The target was a cytosolic protein from Sporosarcina: MNEFYDVLQLLKKFGVIIYTGNKRQDSIVMESEVKELYDHQFIDKQTYLQALLVLRREINKNDVR

The starting antibody Fv, its heavy (H:) and light (L:) chains each numbered sequentially, was: VH: QVQLVQSGAEVKKPGSSVKVSCKASGYYFTNYEMNWVRQAPGQGLEYLGIIKPIAGETNYNEKFKGRVTITADKSTSTAYMELSSLRSEDTAVYYCARDRDLMTLVDLAFDVWGQGTMVTVSS VL: DVVMTQSPLSLPVTLGQPASISCRSSQSLLNSNGNNQLYWFQQRPGQSPRRLIYQASKRSSGVPDRFSGSGSGTDFTLKISRVEAEDVGVYYCMQDLMSPTTFGQGTKLEIK

Modelled complex:
Amino acid sequence: MNEFYDVLQLLKKFGVIIYTGNKRQDSIVMESEVKELYDHQFIDKQTYLQALLVLRREINKNDVR
Amino acid sequence: QVQLVQSGAEVKKPGSSVKVSCKASGYYFTNYEMNWVRQAPGQGLEYLGIIKPIAGETNYNEKFKGRVTITADKSTSTAYMELSSLRSEDTAVYYCARDRDLMTLVDLAFDVWGQGTMVTVSS
Amino acid sequence: DVVMTQSPLSLPVTLGQPASISCRSSQSLLNSNGNNQLYWFQQRPGQSPRRLIYQASKRSSGVPDRFSGSGSGTDFTLKISRVEAEDVGVYYCMQDLMSPTTFGQGTKLEIK
């Protein structure tokens, strides 16, 4: 779990598709979805924390797409 | 030195709420997470949930979702746990425990504990 | 939820002798990085818990080297090479792999 695409594939595995046309906005929505997966025991804590780190890097970029 | 100091013992009636505080010192409060755990008399440890103080994000044990609210006040370096609709089986010592910095993935879970707060629920 | 089962629940030990506590999880505690998310805590009488071991085998700072952790997957052991009087208390294993975090029932260590 090292990059944005990896988190997309994780969510897709559980039937969650996120696409708003903006990586930063997608990352914000994806955080909530990854949290739900962890809270309901679909993924382990390491996977959850790695996904959060990846998503927060995207959110903290000054990237307007 | 790192220290977690909790609020004093409480006696509550069934159906009421309790709010326990945990004041942190000796470290940068927003760089760490805070867990809450309880221990009924003569029994083992039971996990309630965690807060990430920098943004106020929480994860709760599903068993307590809807009754437990965990918050943090960054300006006072204090975390709070509120349990509502109290029952006699909620009688326990409540602990706060520091967790690892999420941003580094350092596995230092539950490395420092508060002294505990006894909450007694009786009619 | 991941169930953590400790044995024995009561452990009388002679001073200076070794002690061994077992912890079994209902599912593997290996994460995607190959680290076991298994922890050991000591709770002395009247005190808060104290972390002894993290990631199954790593000692926390200030924990004497007579304490050691071992095991992987579902079966874990805490060993005390020579029990001292201050080791009296209850020992808990904990998993932090899957939500929610769960603890074993505890093992009460006593000097006989």
């Amino acid at each position: 779990m090292n990059e944005f695409y990896d988190v997309l594939q994780l969510l897709k595995k559980f039937g969650v598709i996120i696409y708003t046309g903006n990586k930063r906005q997608d990352s914000i929505v994806m955080e909530s979805e990854v949290k739900e997966l962890y809270d309901h025991q679909f993924i382990d804590k390491q996977t959850y924390l790695q996904a959060l780190l990846v998503l927060r890097r995207e959110i903290n970029k000054n990237d307007v797409r | 030195q790192v220290q977690l100091v909790q609020s004093g013992a409480e006696v509550k009636k069934p159906g009421s709420s309790v709010k326990v505080s945990c004041k942190a010192s000796g470290y940068y409060f927003t760089n760490y997470e805070m867990n809450w755990v309880r221990q009924a008399p003569g029994q083992g440890l039971e996990y309630l949930g965690i807060i990430k103080p920098i943004a106020g994000e929480t994860n709760y044990n599903e068993k307590f979702k809807g009754r437990v609210t965990i918050t943090a006040d960054k300006s006072t370096s204090t975390a709070y746990m509120e349990l509502s609709s109290l029952r006699s089986e909620d009688t326990a010592v409540y602990y706060c425990a520091r967790d690892r910095d999420l941003m580094t993935l350092v596995d230092l879970a539950f490395d420092v504990w508060g002294q505990g707060t006894m909450v007694t629920v009786s009619s | 939820d991941v169930v953590m089962t400790q044995s024995p629940l009561s452990l009388p030990v002679t001073l200076g002798q070794p002690a061994s506590i077992s912890c079994r999880s209902s599912q593997s505690l290996l994460n995607s990085n190959g680290n076991n998310q298994l922890y050991w805590f000591q709770q002395r009488p009247g005190q808060s818990p104290r972390r002894l071991i993290y990631q199954a085998s790593k000692r926390s700072s200030g924990v004497p080297d007579r304490f050691s952790g071992s095991g992987s997957g579902t079966d874990f052991t805490l060993k005390i090479s020579r029990v001292e009087a201050e080791d009296v208390g209850v020992y808990y294993c904990m998993q932090d792999l899957m939500s929610p975090t769960t603890f074993g029932q505890g093992t009460k260590l006593e000097i006989k």

All structures and binding changes described here are computational predictions, not experimental observations.

The first mutant changed H:asparagine 59 to arginine in CDR-H2, where the asparagine lay against target Tyr38 and hydrogen-bonded to target Asp39 and Tyr48. The substitution was computed to be unfavorable, and the starting design remained the parent. The mutant could not be placed reliably on the target, so its contacts offered no explanation.

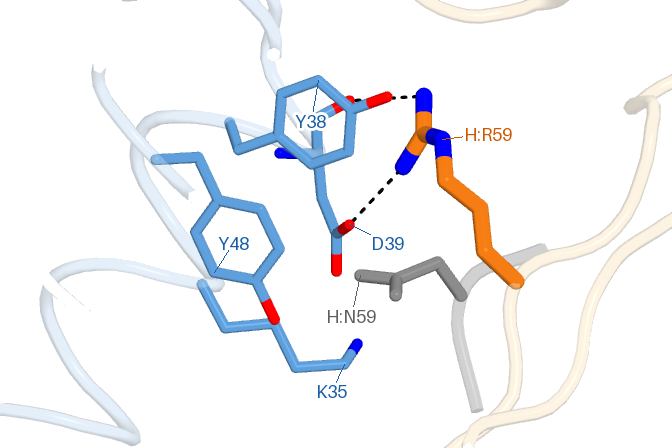
H:asparagine 59 (gray) to arginine (orange), with target Lys35, Tyr38, Asp39 and Tyr48 in blue. Throughout, dashed lines are the polar contacts of just the one model drawn; the description keeps to bonds found in a majority of the models.

Changing H:asparagine 59 to proline removed the same hydrogen-bonding amide. This was computed to be neutral and was not kept. The proline made no lasting contact, and the backbone hydrogen bond from H:Thr58 to target Lys35 disappeared, but H:Tyr60 came against target Asp39. The amide was apparently dispensable, perhaps because the neighboring tyrosine compensated.

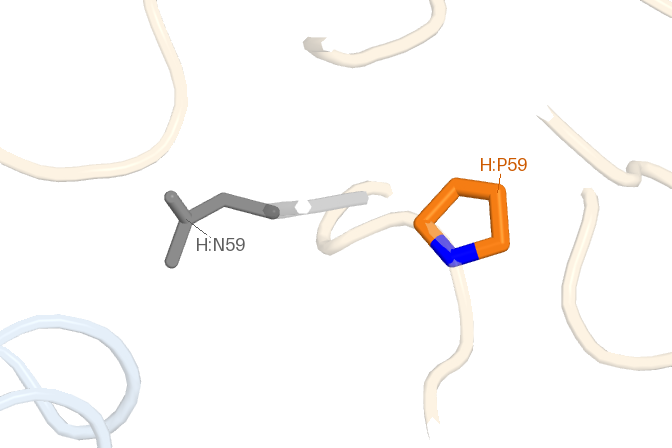
H:asparagine 59 to proline, with the parent laid onto the mutant's pose.

In CDR-H3, H:arginine 100 to tryptophan replaced a residue that rested on target Lys45 and Leu49, with its positive charge near that of the lysine. The change was computed to be favorable, and the mutant became the parent. Tryptophan covered both residues and target Gln46. Elsewhere, H:Glu33 gained a salt bridge to target Lys45, H:Lys52 a hydrogen bond to target Tyr48, and H:Glu57 contact with target Lys35. The indole probably relieved repulsion while offering a broad face to the leucine and the lysine's hydrocarbon stem.

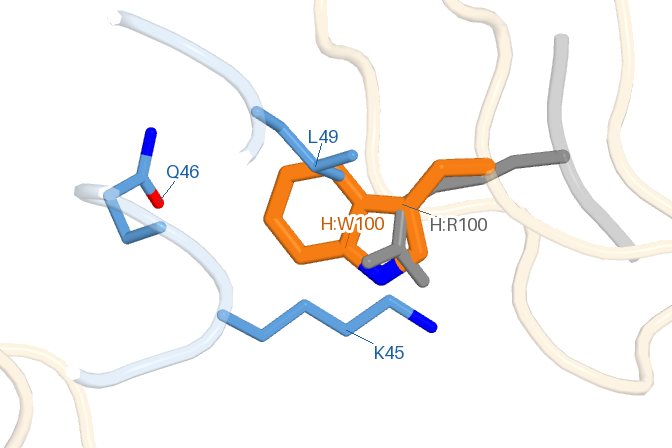
H:arginine 100 to tryptophan, beside target Lys45, Gln46 and Leu49.

The substitution of L:methionine 98 to asparagine altered a CDR-L3 side chain that lay across target Gln41, Ile43 and Asp44. It was computed to be strongly unfavorable and was set aside. No dependable pose emerged, so it is only a conjecture that the short, polar amide covered this target loop poorly.

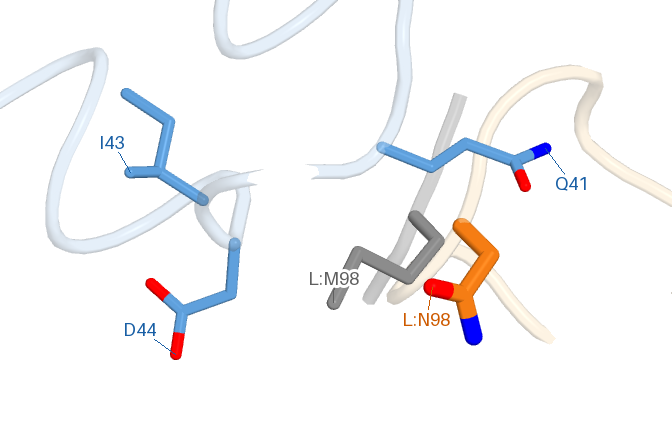
L:methionine 98 to asparagine, laid onto the parent's pose near target Gln41, Ile43 and Asp44.

Also in CDR-L3, L:aspartate 96 to serine removed a carboxylate that sat against target Lys45 in a salt bridge. The computed effect was neutral, and the parent stood. Serine only grazed the lysine. The bridge seemed expendable, possibly because H:Asp99 and H:Glu33 also paired with that charge.

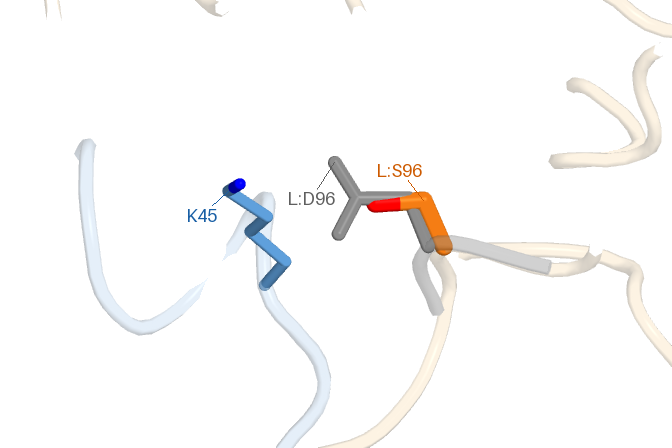
L:aspartate 96 to serine, near target Lys45.

The next mutant changed H:leucine 105 to isoleucine, where CDR-H3 met the helical target residues Leu49, Gln50 and Leu53. Predicted binding was essentially unchanged, and leucine was retained. Isoleucine covered the same residues, although L:Asp1 lost its hydrogen bond to target Gln41. This largely nonpolar patch appeared to accept either branching pattern.

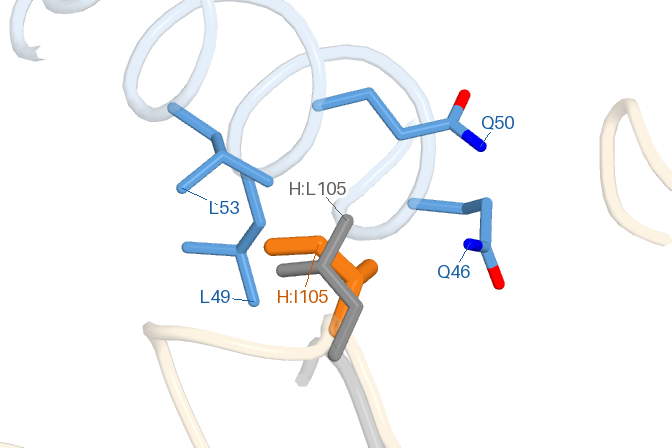
H:leucine 105 to isoleucine, with target Gln46, Leu49, Gln50 and Leu53.

With L:aspartate 96 to threonine, the light chain again gave up its salt bridge to target Lys45. This was computed to be unfavorable, so aspartate stayed. Threonine scarcely reached the lysine, and hydrogen bonds were lost from H:Lys52 to target Tyr48 and from L:Asp1 to target Gln41. Since serine had been tolerated, the likelier cause was an awkward fit of threonine's extra methyl group rather than the missing charge alone.

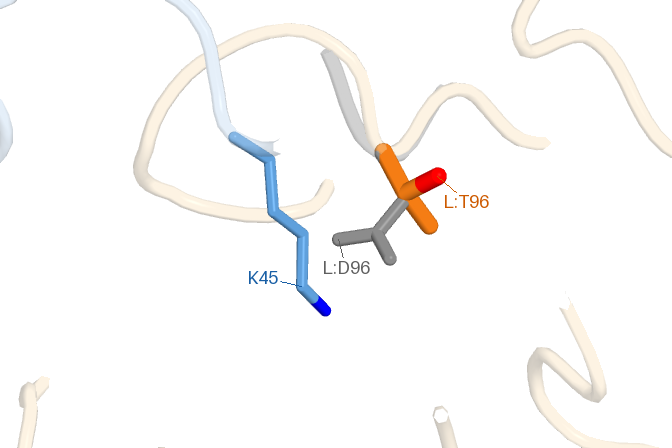
L:aspartate 96 to threonine, near target Lys45.

Changing L:methionine 98 to glutamine put a polar side chain of similar length where methionine touched target Gln41, Ile43 and Asp44. The mutant was computed to be strongly unfavorable and was dropped. Glutamine kept only the Gln41 contact, while H:Glu33 lost its bridge to target Lys45 and L:Asp1 its bond to target Gln41. In this parent, the amide seemingly supplied nothing to offset the lost packing.

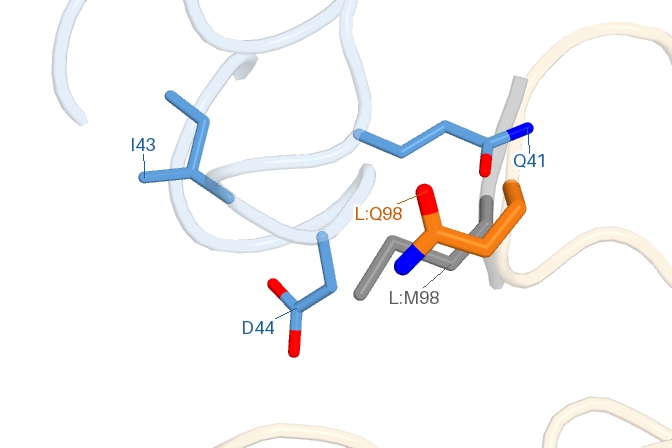
L:methionine 98 to glutamine, with target Gln41, Ile43 and Asp44.

In CDR-H2, H:lysine 52 to aspartate reversed the charge of a residue that hydrogen-bonded to target Tyr48 and leaned on both it and target Leu52. The reversal was computed to be favorable and was carried forward. Aspartate formed a salt bridge with target Arg56, H:Ile54 settled against that arginine, and H:Asn59 packed against target Asp39. H:Glu33 lost its bridge to target Lys45, and H:Glu57 a hydrogen bond to target Tyr48. The gain could have come from the new ion pair or from removing a long, positive side chain near the arginine.

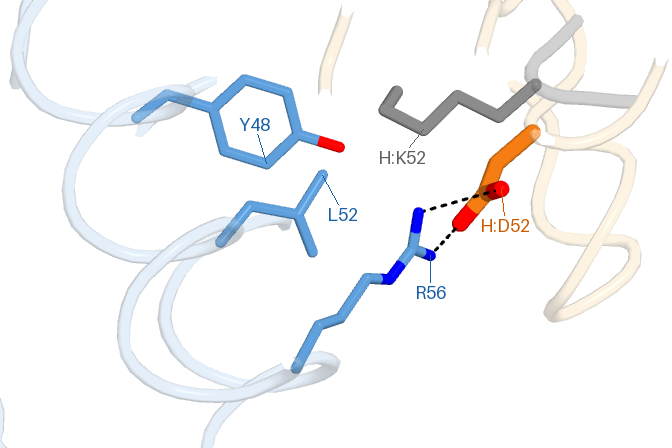
H:lysine 52 to aspartate, with target Tyr48, Leu52 and Arg56.

Nearby, H:glutamate 57 to aspartate shortened an acidic side chain resting on target Lys35. The result was computed to be neutral, leaving the parent in place. Aspartate maintained the contact, which suggested that exact reach mattered little here.

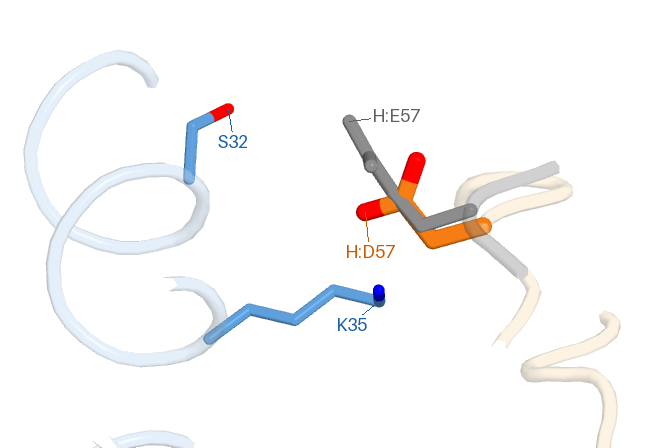
H:glutamate 57 to aspartate, beside target Ser32 and Lys35.

The substitution of H:methionine 103 to glutamate added charge at a CDR-H3 position that only brushed target Leu53 and Arg57. It made no appreciable computed difference and was not adopted. Glutamate stayed just as peripheral and formed no salt bridge with the arginine, probably remaining mostly solvated.

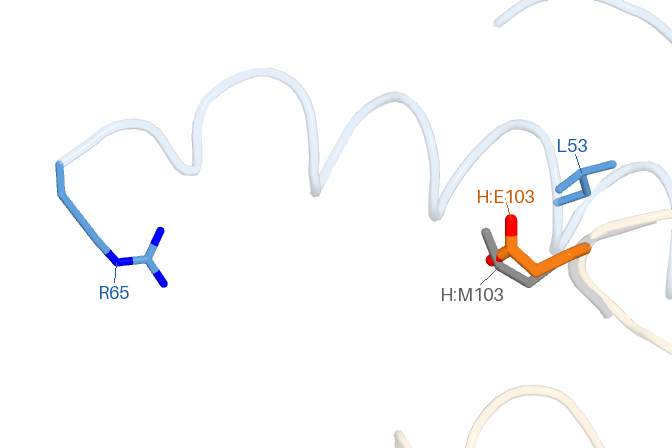
H:methionine 103 to glutamate, with target Leu53 and Arg65.

Changing L:aspartate 96 to lysine reversed the charge that was paired with target Lys45. The effect was computed to be strongly unfavorable, and the parent was kept. The new lysine hardly met the target's, and H:Asp99 also lost its bridge to target Lys45, although H:Glu33 regained one. Packing of H:Ile54 on target Arg56 and of H:Asn59 on target Asp39 disappeared too. Repulsion and added bulk probably disturbed a site that had accommodated the small, uncharged serine.

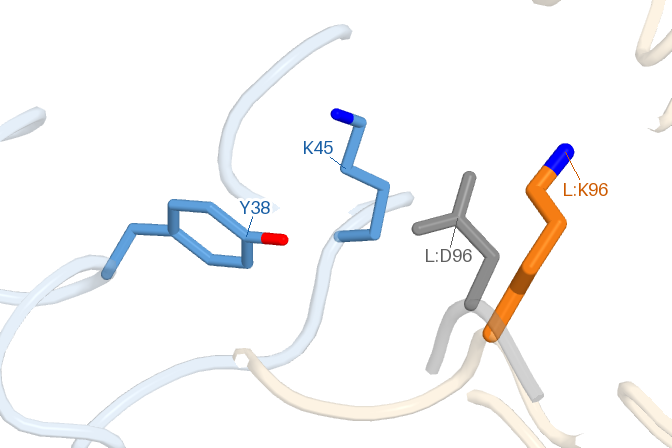
L:aspartate 96 to lysine, with target Tyr38 and Lys45.

In CDR-L3, L:proline 100 to threonine replaced a residue in marginal contact with target Gln41. Computed to be favorable, this mutant became the parent. Threonine itself remained marginal, but L:Met98 gained a backbone hydrogen bond to target Tyr38, and L:Ser99 bonded to that tyrosine's backbone. Packing was lost between H:Asn59 and target Asp39, L:Asn31 and target Gln46, and L:Leu97 and target Asp44. Removing the proline ring plausibly let the loop align its neighboring residues for hydrogen bonding.

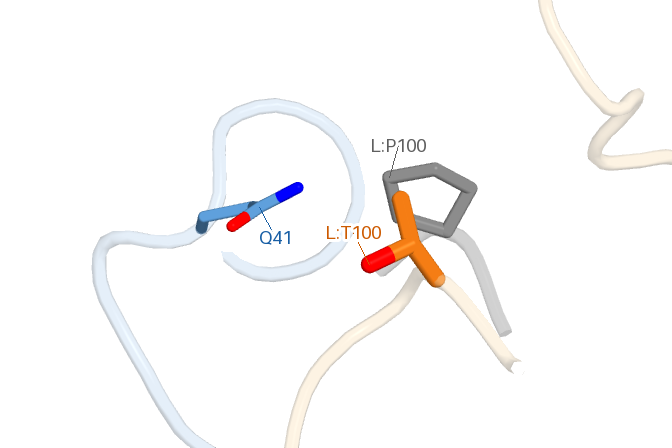
L:proline 100 to threonine, near target Gln41.

The change of L:methionine 98 to glutamine was then made in this parent, where methionine contacted target Gln41, Ile43 and Asp44 and its backbone bonded to target Tyr38. It was computed to be neutral, and methionine was retained. Glutamine preserved the Tyr38 bond, lay against Gln41 and Asp44, and hydrogen-bonded to the Gln41 backbone, while L:Thr100 also bonded to target Gln41. These polar partners may have repaid the loss of nonpolar contact, which would explain why the same substitution had been so costly in the earlier parent.

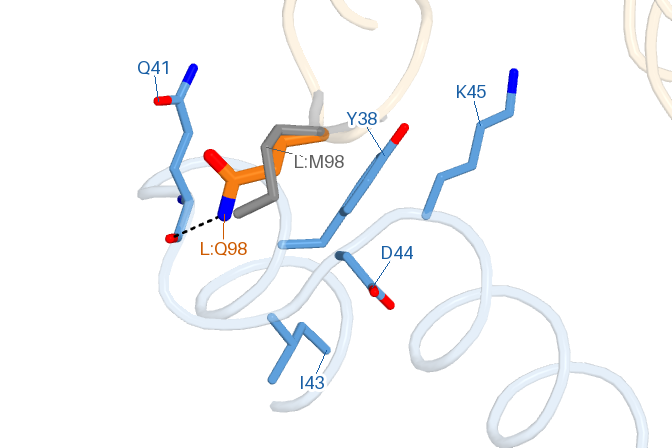
L:methionine 98 to glutamine, with target Tyr38, Gln41, Ile43, Asp44 and Lys45.

With H:aspartate 52 to glycine, the binder gave up a side chain that bridged to target Arg56 but also lay near the like charge of target Glu31. Predicted binding held steady, and the parent was unchanged. Glycine made no persistent contact, and H:Ile54 left the arginine. Attraction and repulsion may have roughly cancelled for aspartate, so the earlier gain here probably owed more to removing lysine than to forming the bridge.

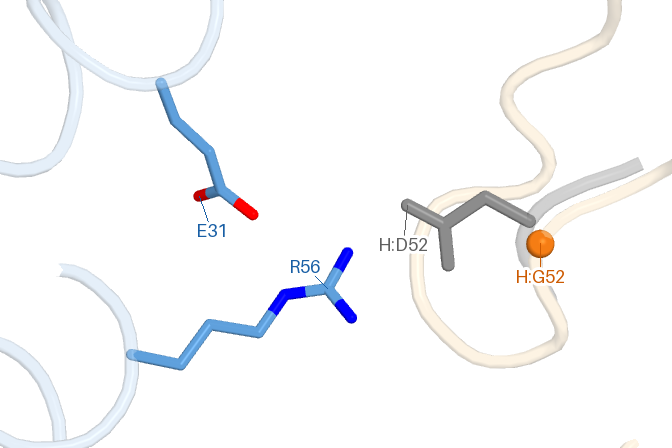
H:aspartate 52 to glycine, with target Glu31 and Arg56.

In CDR-H3, H:leucine 102 to phenylalanine enlarged a residue that skimmed target Leu49, Leu52, Leu53 and Arg56. This was computed to be neutral and was not kept. The ring made only glancing contact with target Leu49, Leu53 and Arg56, so its extra area apparently went unburied.

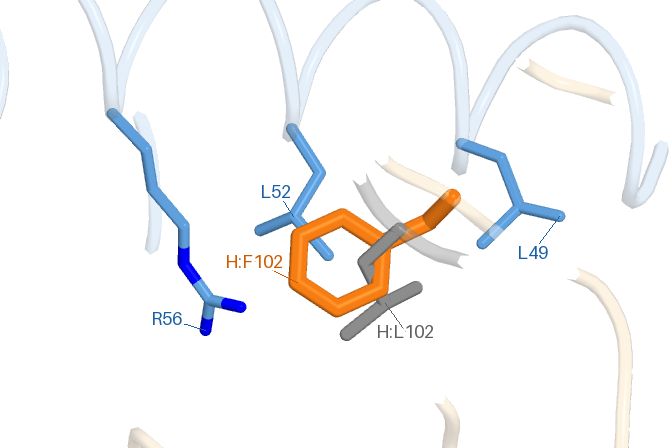
H:leucine 102 to phenylalanine, with target Leu49, Leu52 and Arg56.

The best design of the series combined H:arginine 100 to tryptophan, H:lysine 52 to aspartate and L:proline 100 to threonine. It was computed to be far more favorable than the start, and its interface was modelled with confidence.

Its sequence was: VH: QVQLVQSGAEVKKPGSSVKVSCKASGYYFTNYEMNWVRQAPGQGLEYLGIIDPIAGETNYNEKFKGRVTITADKSTSTAYMELSSLRSEDTAVYYCARDWDLMTLVDLAFDVWGQGTMVTVSS VL: DVVMTQSPLSLPVTLGQPASISCRSSQSLLNSNGNNQLYWFQQRPGQSPRRLIYQASKRSSGVPDRFSGSGSGTDFTLKISRVEAEDVGVYYCMQDLMSTTTFGQGTKLEIK

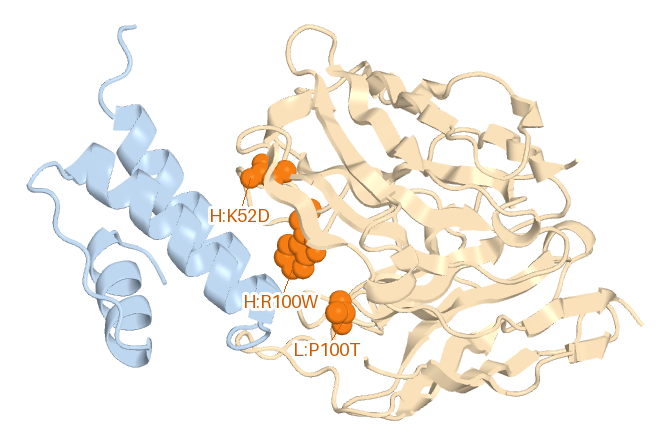
The whole final complex, with the target in pale blue, the binder in pale orange and side chains that differ from the start as orange spheres.

Against this target, the predictions favored surrounding target Lys45 with acidic and aromatic groups: carboxylates at H:Asp99 and L:Asp96, a broad uncharged ring at H:Trp100, and with them a backbone hydrogen bond from L:Leu97. Serine could replace L:Asp96, whereas threonine and especially lysine were disfavored. The adjoining patch of target Leu49 and Leu53 suited an aliphatic residue, either H:Leu105 or isoleucine.

Around target Tyr38 and the loop that follows it, the predictions favored L:Thr100 over proline, with hydrogen bonds from L:Met98 and L:Ser99. Methionine was the dependable choice at L:98, since asparagine fared poorly and glutamine was tolerated only in the later parent. The substitutions tried at H:57, H:102 and H:103 made little difference. The most consistent thing to avoid was a long, positively charged side chain at H:52, H:59, H:100 or L:96, each of which was computed to be less favorable than an acidic or uncharged alternative.